# Designing a minibinder for ribosomal protein uL10

The target is large ribosomal subunit protein uL10 from Mycoplasmatota, possibly a single domain of it.

Target sequence: MSDLREAKVLVVNEITRAIEQSKSVVVAKYQGLTVENLQELRKEAKAHGVSLKVYKNRLVKQATSKLNYEALNDYLVGANIYVFGNEDDISAAKVIANFAKKFQALEIVAGIYENRVIDAKEVAVVATLPTYEEALMILGNSLLTPLRQLGLGMKMLVDENKIQE

Starting binder: DELKNEVIELARELSEALREARRAGFGRRMSRRLKRELRSKMKELEYFIRLFRKAGAKELVRVLEEVYEDFKKLLA

Predicted complex (target, then binder):
Amino acid sequence: MSDLREAKVLVVNEITRAIEQSKSVVVAKYQGLTVENLQELRKEAKAHGVSLKVYKNRLVKQATSKLNYEALNDYLVGANIYVFGNEDDISAAKVIANFAKKFQALEIVAGIYENRVIDAKEVAVVATLPTYEEALMILGNSLLTPLRQLGLGMKMLVDENKIQE
Amino acid sequence: DELKNEVIELARELSEALREARRAGFGRRMSRRLKRELRSKMKELEYFIRLFRKAGAKELVRVLEEVYEDFKKLLA
Repeated sequence: MSDLREAKVLVVNEITRAIEQSKSVVVAKYQGLTVENLQELRKEAKAHGVSLKVYKNRLVKQATSKLNYEALNDYLVGANIYVFGNEDDISAAKVIANFAKKFQALEIVAGIYENRVIDAKEVAVVATLPTYEEALMILGNSLLTPLRQLGLGMKMLVDENKIQE
Repeated sequence: DELKNEVIELARELSEALREARRAGFGRRMSRRLKRELRSKMKELEYFIRLFRKAGAKELVRVLEEVYEDFKKLLA
């Protein structure tokens, strides 16, 4: 009795620490995925700094109670995989959303983003946000470069008018 | 880090170009259509400022805020 209770306490502490150290969390139902599908998902997640764990929902609910994320608990039904974004707050959502397109058995149910519980629709929105490097490229190529060209063009037109005058 | 520095340099170049265009009087000669398009671009810039402020990219944010102010002065 005490040995089993102690083991569960260790798992609850692990979950608590995993949520605290992460920048985002995504919860997904994985019922219907093969072992091969899960292995592919783990490989892709690792490449993006994203961790995956299968936990019993009852133990996760104890961790969310400690962290004031009880709003998540109503989503925790069935067999869930827990996805932790450790390097940024959007990669967990991106990895899982992309994988769910390939394997419809993977169903996103909820997440934790910006210190609040979000539903599946909000997780899908987070998955569309640019990463840091994507944002830099969009900012430079799609906004700053065209505007700099416009500004230089305006200066050239003024300089040409000065010459003609 | 290299990409960030490239974007910072691009933002500084844009800021200089906007200030030169303003000194040349281009702000008063812009069409309403061009002003609307530039105001739309300012809103896009606000989005990136918020994004990079959240990411802690303080130097990039500072330069982007300068660009934003240069736009405001040009469009005033």

No binding measurements enter this account; every structure and outcome is a computed prediction.

## Round 1

Changing binder Ala55 to Leu decreases predicted affinity, so the starting design remains the current lead. Ala55, in helix 2, rests against target Tyr132. The variant has no reliable pose, so a poor fit for the branched side chain is only a guess.

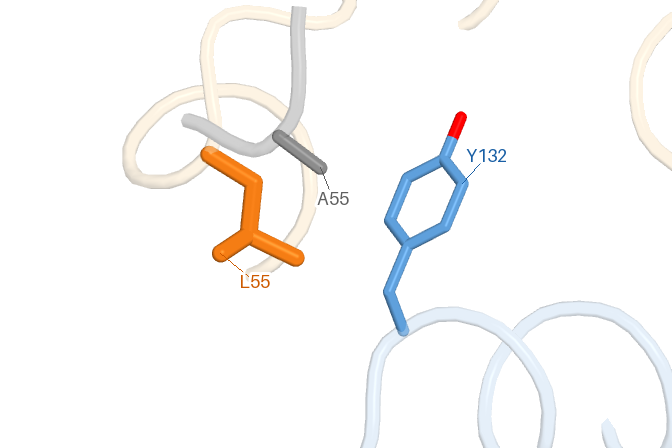
Ala55 to Leu beside target Tyr132, with the old side chain gray, the new one orange and target residues blue. Throughout, dashed lines are the polar contacts of just the one model drawn; the text counts only contacts that most of the models share.

## Round 2

Ala11 to Gly with Leu45 to Ala ranks worse and is dropped. Binder Ala11 grazes target Leu144, while Leu45 lies against target Leu143. The variant cannot be placed with confidence. Both substitutions remove nonpolar surface, and glycine can also loosen a helix, so either could be responsible.

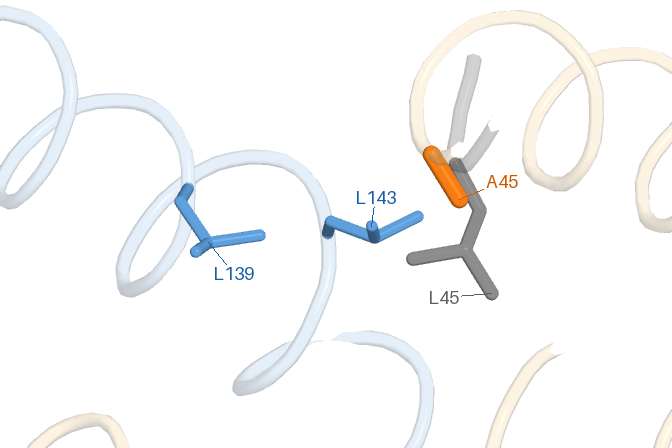
Leu45 to Ala, with target Leu139 and Leu143.

## Round 3

Leu14 to Val with Glu20 to Arg leaves predicted affinity about level, and neither is kept. In helix 1, valine retains leucine's contacts with target Leu144, Leu147 and Arg148. Position 20 still touches target Lys155 despite the charge reversal, suggesting that its charge matters little.

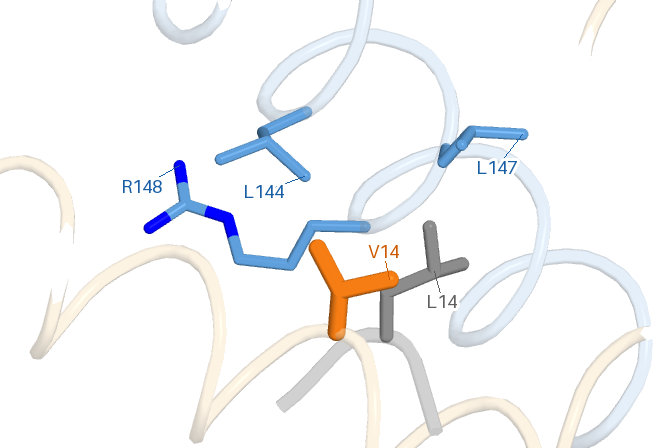
Leu14 to Val, with target Leu144, Leu147 and Arg148.

## Round 4

Phe26 to Lys is strongly disfavored by the calculation and discarded. This binder loop residue covers target Met154 and Val158, and without it no dependable pose emerges. A charged side chain is probably a poor replacement for a ring on this greasy patch.

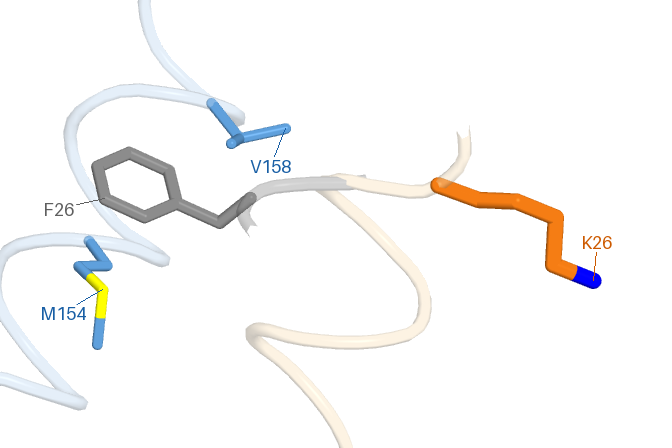
Phe26 to Lys, overlaid on the earlier pose, with target Met154 and Val158.

## Round 5

With Ala55 to Leu and Phe71 to Leu, the design ranks far worse and is set aside. Its pose is uncertain. In the current lead, Ala55 touches target Tyr132, and Phe71 in helix 3 meets target Leu147. The decline exceeds that of Leu55 alone, hinting that the ring at 71 helps packing or folding.

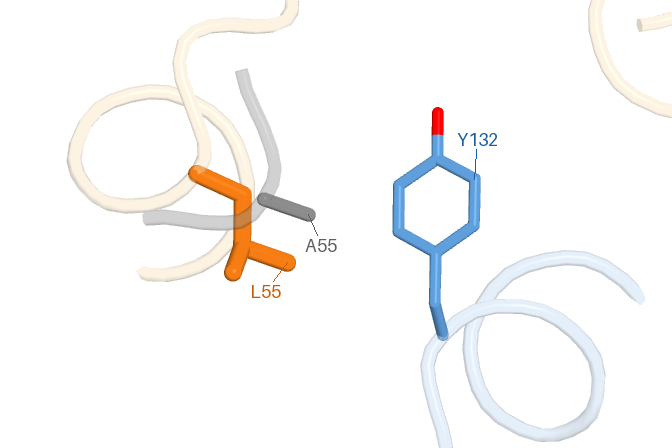
Ala55 to Leu, with target Tyr132.

## Round 6

Leu10 to Phe ranks about the same and is not retained. The ring keeps target Gly140 and Leu144 but trades Thr145 and Arg148 for Leu143. The binder shifts, and its Glu13 loses a salt bridge to target Arg148. New nonpolar contacts may offset that loss.

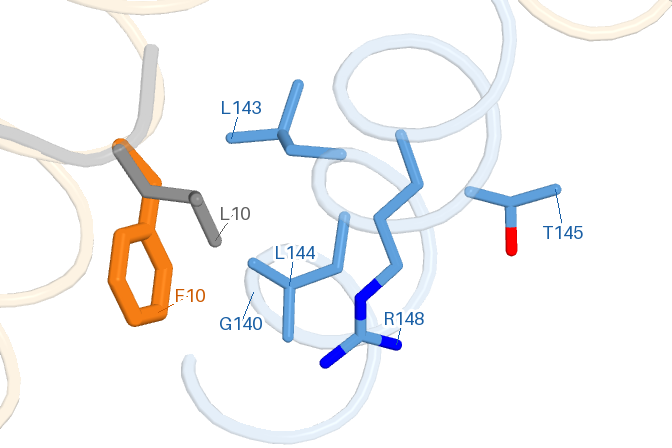
Leu10 to Phe, with target Gly140, Leu143, Leu144, Thr145 and Arg148.

## Round 7

Together, Glu20 to His and Phe26 to Tyr underperform in silico, leaving the current lead in place. The original residues touch target Lys155 and the Met154–Val158 patch, respectively, but the variant's placement is unreliable. Added polarity at 26 would fit the lysine result, although His20 could also contribute.

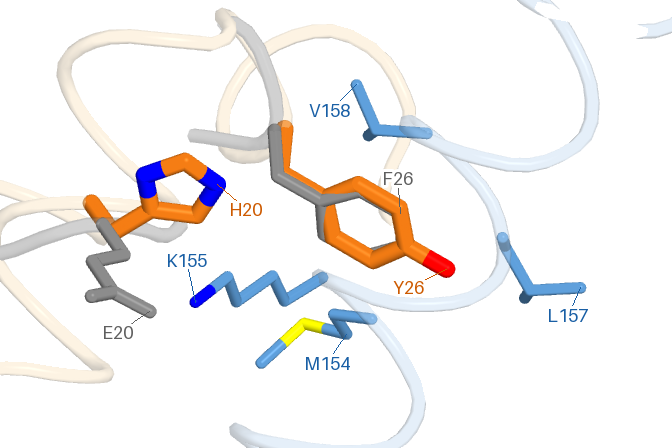
Phe26 to Tyr and Glu20 to His, with target Met154, Lys155, Leu157 and Val158.

## Round 8

Predicted affinity increases with Ala55 to Arg, and this variant becomes the current lead. Arginine keeps the contact with target Tyr132, adds a salt bridge to target Asp89 and hydrogen-bonds to the backbone of target Pro130. Its long, charged side chain reaches polar partners that neither alanine nor leucine can satisfy, which plausibly explains the gain.

The pose also shifts. Binder Leu14 moves from target Leu144 to Pro146, binder Leu18 and Phe26 meet target Leu150, and binder Glu13 parts from target Arg148.

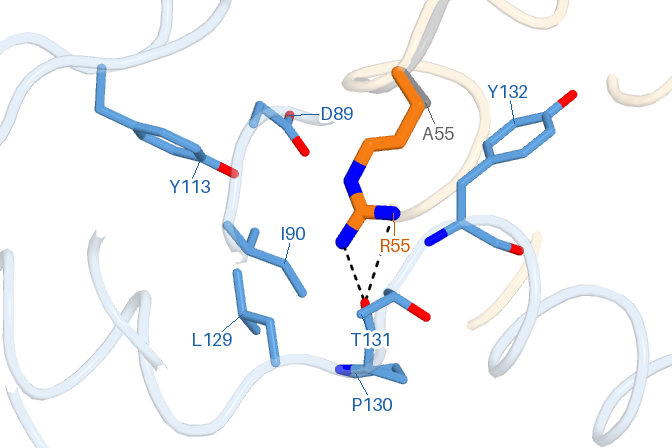
Ala55 to Arg, with the old binder overlaid on the new pose, among target Asp89, Ile90, Tyr113, Pro130 and Tyr132.

## Round 9

Arg29 to Ser makes no appreciable difference to the ranking, so arginine stays. This loop residue leans on target Leu157, which the shorter serine only brushes. That contact appears to contribute little.

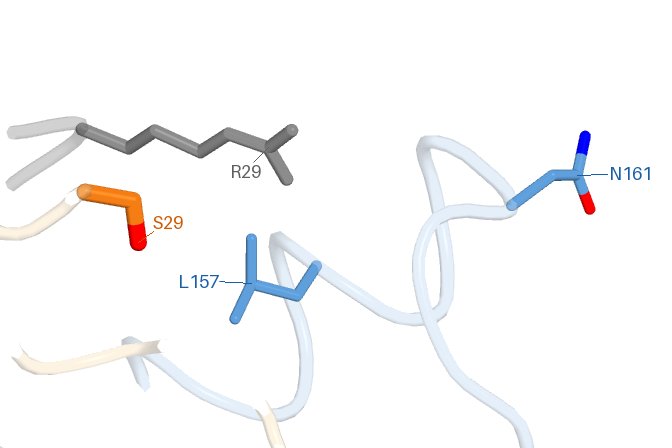
Arg29 to Ser, with target Leu157 and Asn161.

## Round 10

Leu34 to Phe with Leu51 to Tyr strongly outperforms in silico, and both enter the current lead. Both lie in helix 2. Phe34 keeps target Gln149 and adds Leu150. Where Leu51 met only target Ala135, tyrosine also lies against Pro130 and Tyr132 and hydrogen-bonds to the backbone of Pro130, Thr131 and Tyr132. A ring tipped with a hydroxyl seems well suited to this junction of loop and helix, though the paired test cannot apportion credit.

Binder Arg55 switches its hydrogen bond from target Pro130 to Tyr113, and binder Lys41 gains one to target Ser142.

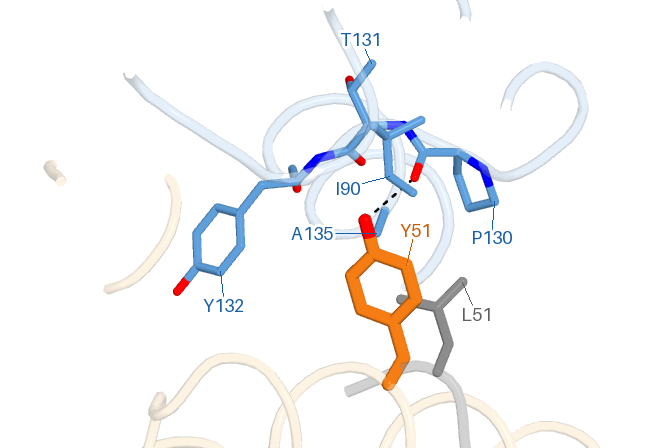
Leu51 to Tyr, with target Ile90, Pro130, Thr131, Tyr132 and Ala135.

## Round 11

Arg55 to Gln with Leu64 to Trp sharply decreases predicted affinity, and both are rejected. No trustworthy pose remains. Neutral glutamine cannot reproduce the salt bridge to target Asp89, and tryptophan may crowd the spot where Leu64, in helix 3, meets target Leu139. The two effects cannot be separated.

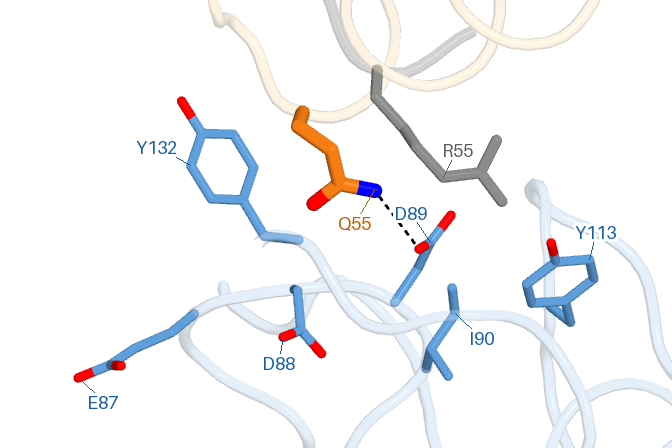
Arg55 to Gln, with target residues including Asp89, Tyr113 and Tyr132.

## Round 12

The calculation is indifferent to Lys41 to Asn, which is not carried forward. Asparagine preserves the contact with target Pro146 but loses the hydrogen bond to target Ser142, so that bond seems dispensable.

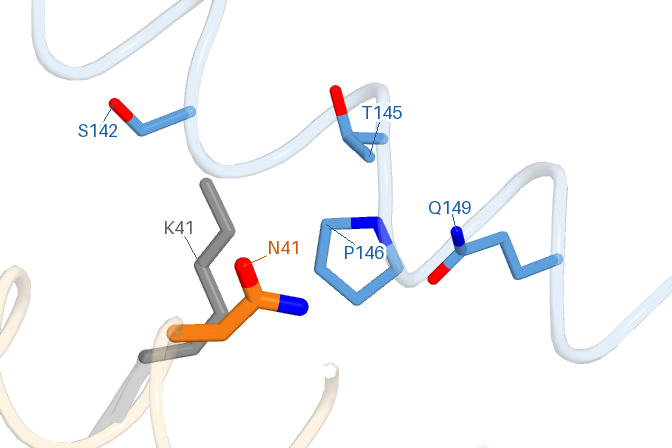
Lys41 to Asn, with target Ser142, Thr145, Pro146 and Gln149.

## Round 13

Combining Lys4 to Val with Lys41 to Asn leaves the ranking essentially unchanged, and the current lead stands. Asn41 behaves as before. Valine touches target Leu136 just as Lys4 does, suggesting that this contact needs only some hydrocarbon surface.

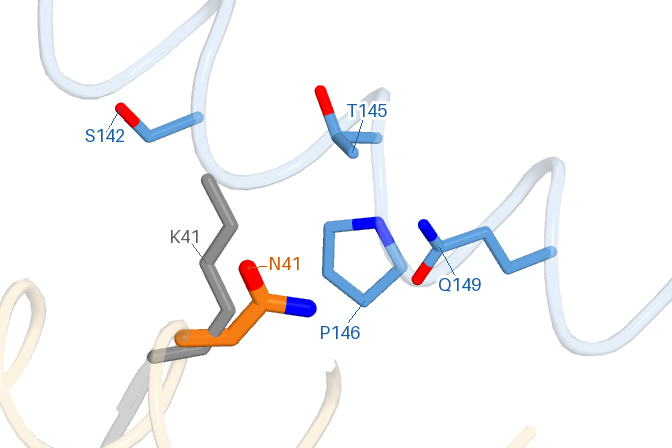
Lys41 to Asn, with target Ser142, Thr145, Pro146 and Gln149.

## Round 14

Phe52 to Ala ranks far worse and is discarded. The ring sits among target Tyr132, Ala135, Leu136 and Leu139, whereas alanine makes no lasting contact. Neighboring binder Tyr51 also loses its packing against target Pro130 and its hydrogen bond to Thr131. Phe52 thus appears both to fill a hydrophobic site and to steady its neighbor.

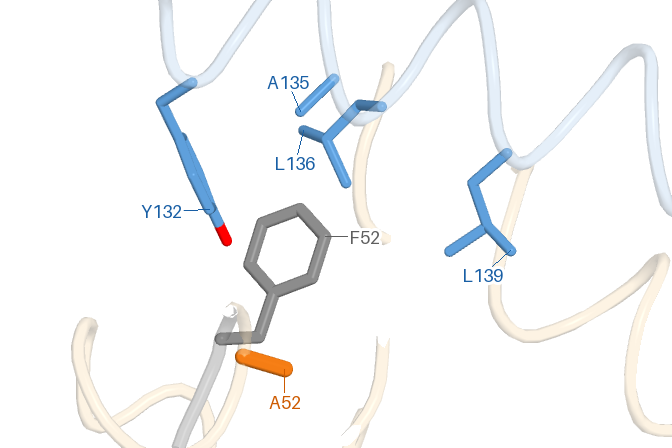
Phe52 to Ala, with target Tyr132, Ala135, Leu136 and Leu139.

## Round 15

For Glu13 to Arg with Leu38 to Met, predicted affinity holds roughly steady, and neither is adopted. Glancing contacts become fuller: Arg13 with target Leu147, and Met38 with target Pro146. Meanwhile binder Lys41 loses its bond to target Ser142, and binder Arg55 packs less against target Asp89. Gains and losses may cancel.

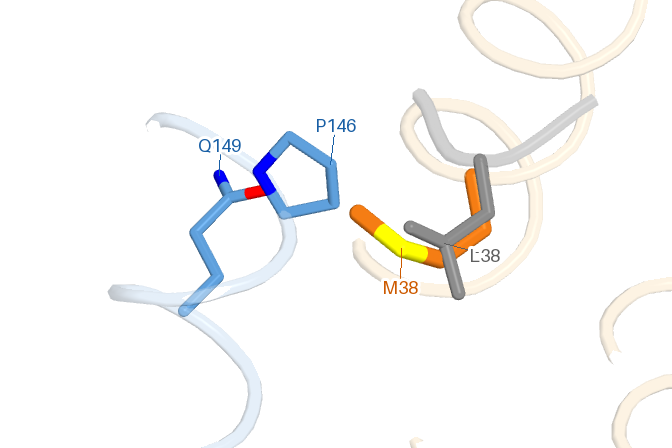
Leu38 to Met, with target Pro146 and Gln149.

## Round 16

The calculation heavily disfavors Leu38 to Phe with Phe52 to Glu, so the pair is dropped. Phe38 reaches target Pro146, Gln149 and Leu150, but binder Phe34 loses the latter two. Glu52 touches and hydrogen-bonds to target Tyr132 while abandoning Ala135, Leu136 and Leu139. Lost hydrophobic packing at 52 would agree with the alanine result, though Phe38 may share the blame.

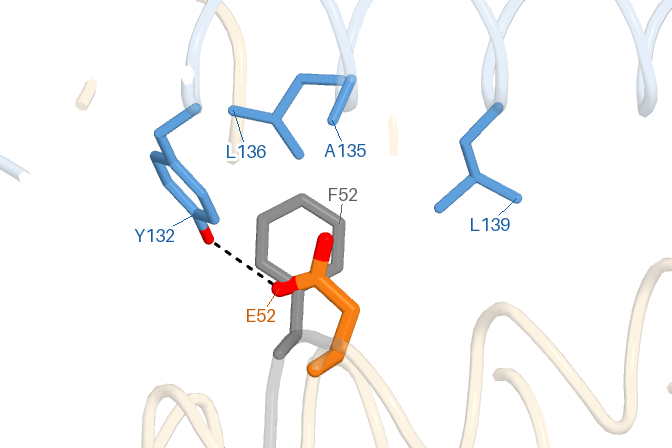
Phe52 to Glu, with target Tyr132, Ala135, Leu136 and Leu139.

## Round 17

Arg29 to Ser, now made on the current lead containing Phe34 and Tyr51, ranks about the same and is left out. The contact with target Leu157 again thins, apparently at little cost.

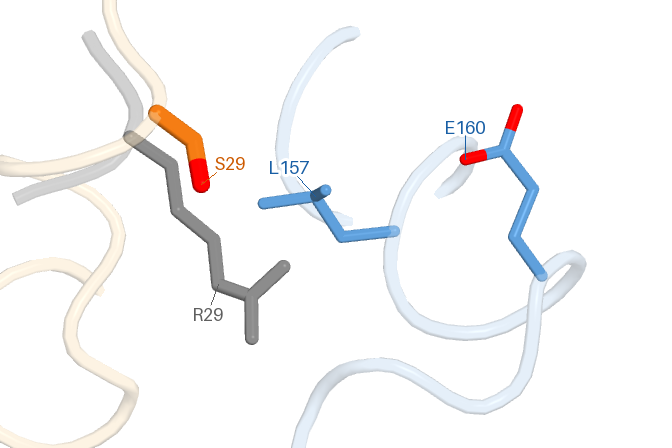
Arg29 to Ser, with target Leu157 and Glu160.

## Round 18

Leu10 to Tyr with Phe34 to Leu performs comparably in silico, and the current lead is retained. Tyr10 keeps target Gly140, Leu143 and Leu144, while Leu34 keeps target Gln149 but releases Leu150. This points to Tyr51 as the main source of the gain in round 10, unless Tyr10 is masking a loss at 34.

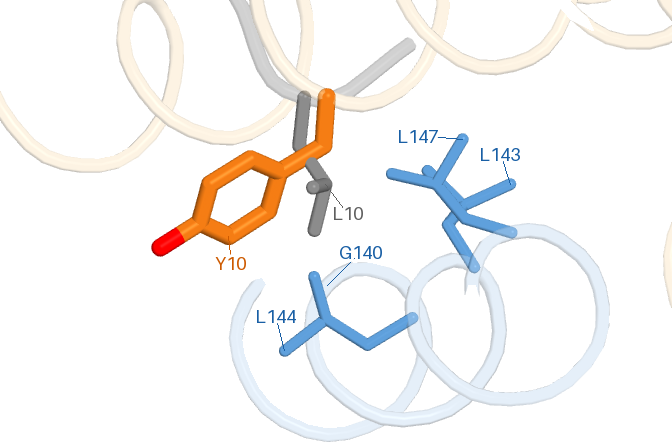
Leu10 to Tyr, with target Gly140, Leu143, Leu144 and Leu147.

## The final design

The best design comes from round 10 and carries Leu34 to Phe, Leu51 to Tyr and Ala55 to Arg. It ranks far better than the start, with a confidently predicted interface.

Final binder: DELKNEVIELARELSEALREARRAGFGRRMSRRFKRELRSKMKELEYFIRYFRKRGAKELVRVLEEVYEDFKKLLA

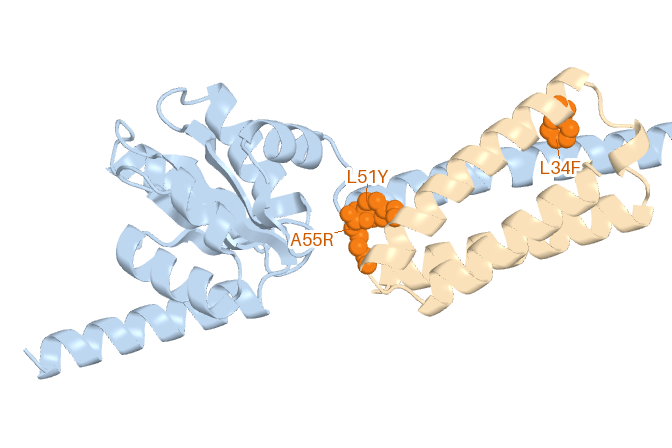
The final complex, with the target pale blue, the binder pale orange and the substituted side chains as orange spheres.

## What the target wants

The predictions favor nonpolar coverage of the target's helical surface from Tyr132 to Met154, with polar anchors at one end. Binder position 52 wants a large hydrophobe such as phenylalanine, flanked by Phe48, against target Ala135 and Leu139. Phe26 covers the other end, around target Leu150 and Met154, and binder Val7, Leu14 and Leu18 line the stretch between. The favored anchors are tyrosine at binder position 51, bonding to the backbone of target Pro130 to Tyr132, and arginine at 55, pairing with target Asp89.

Binder positions 4, 10, 29 and 41 appear tolerant of the substitutions tried. The calculations argue against shrinking Phe52, putting charge on either hydrophobic end at 26 or 52, or placing leucine at 55. Trimming Leu45 or Phe71 and enlarging Leu64 also look risky, though each is tested only alongside another substitution.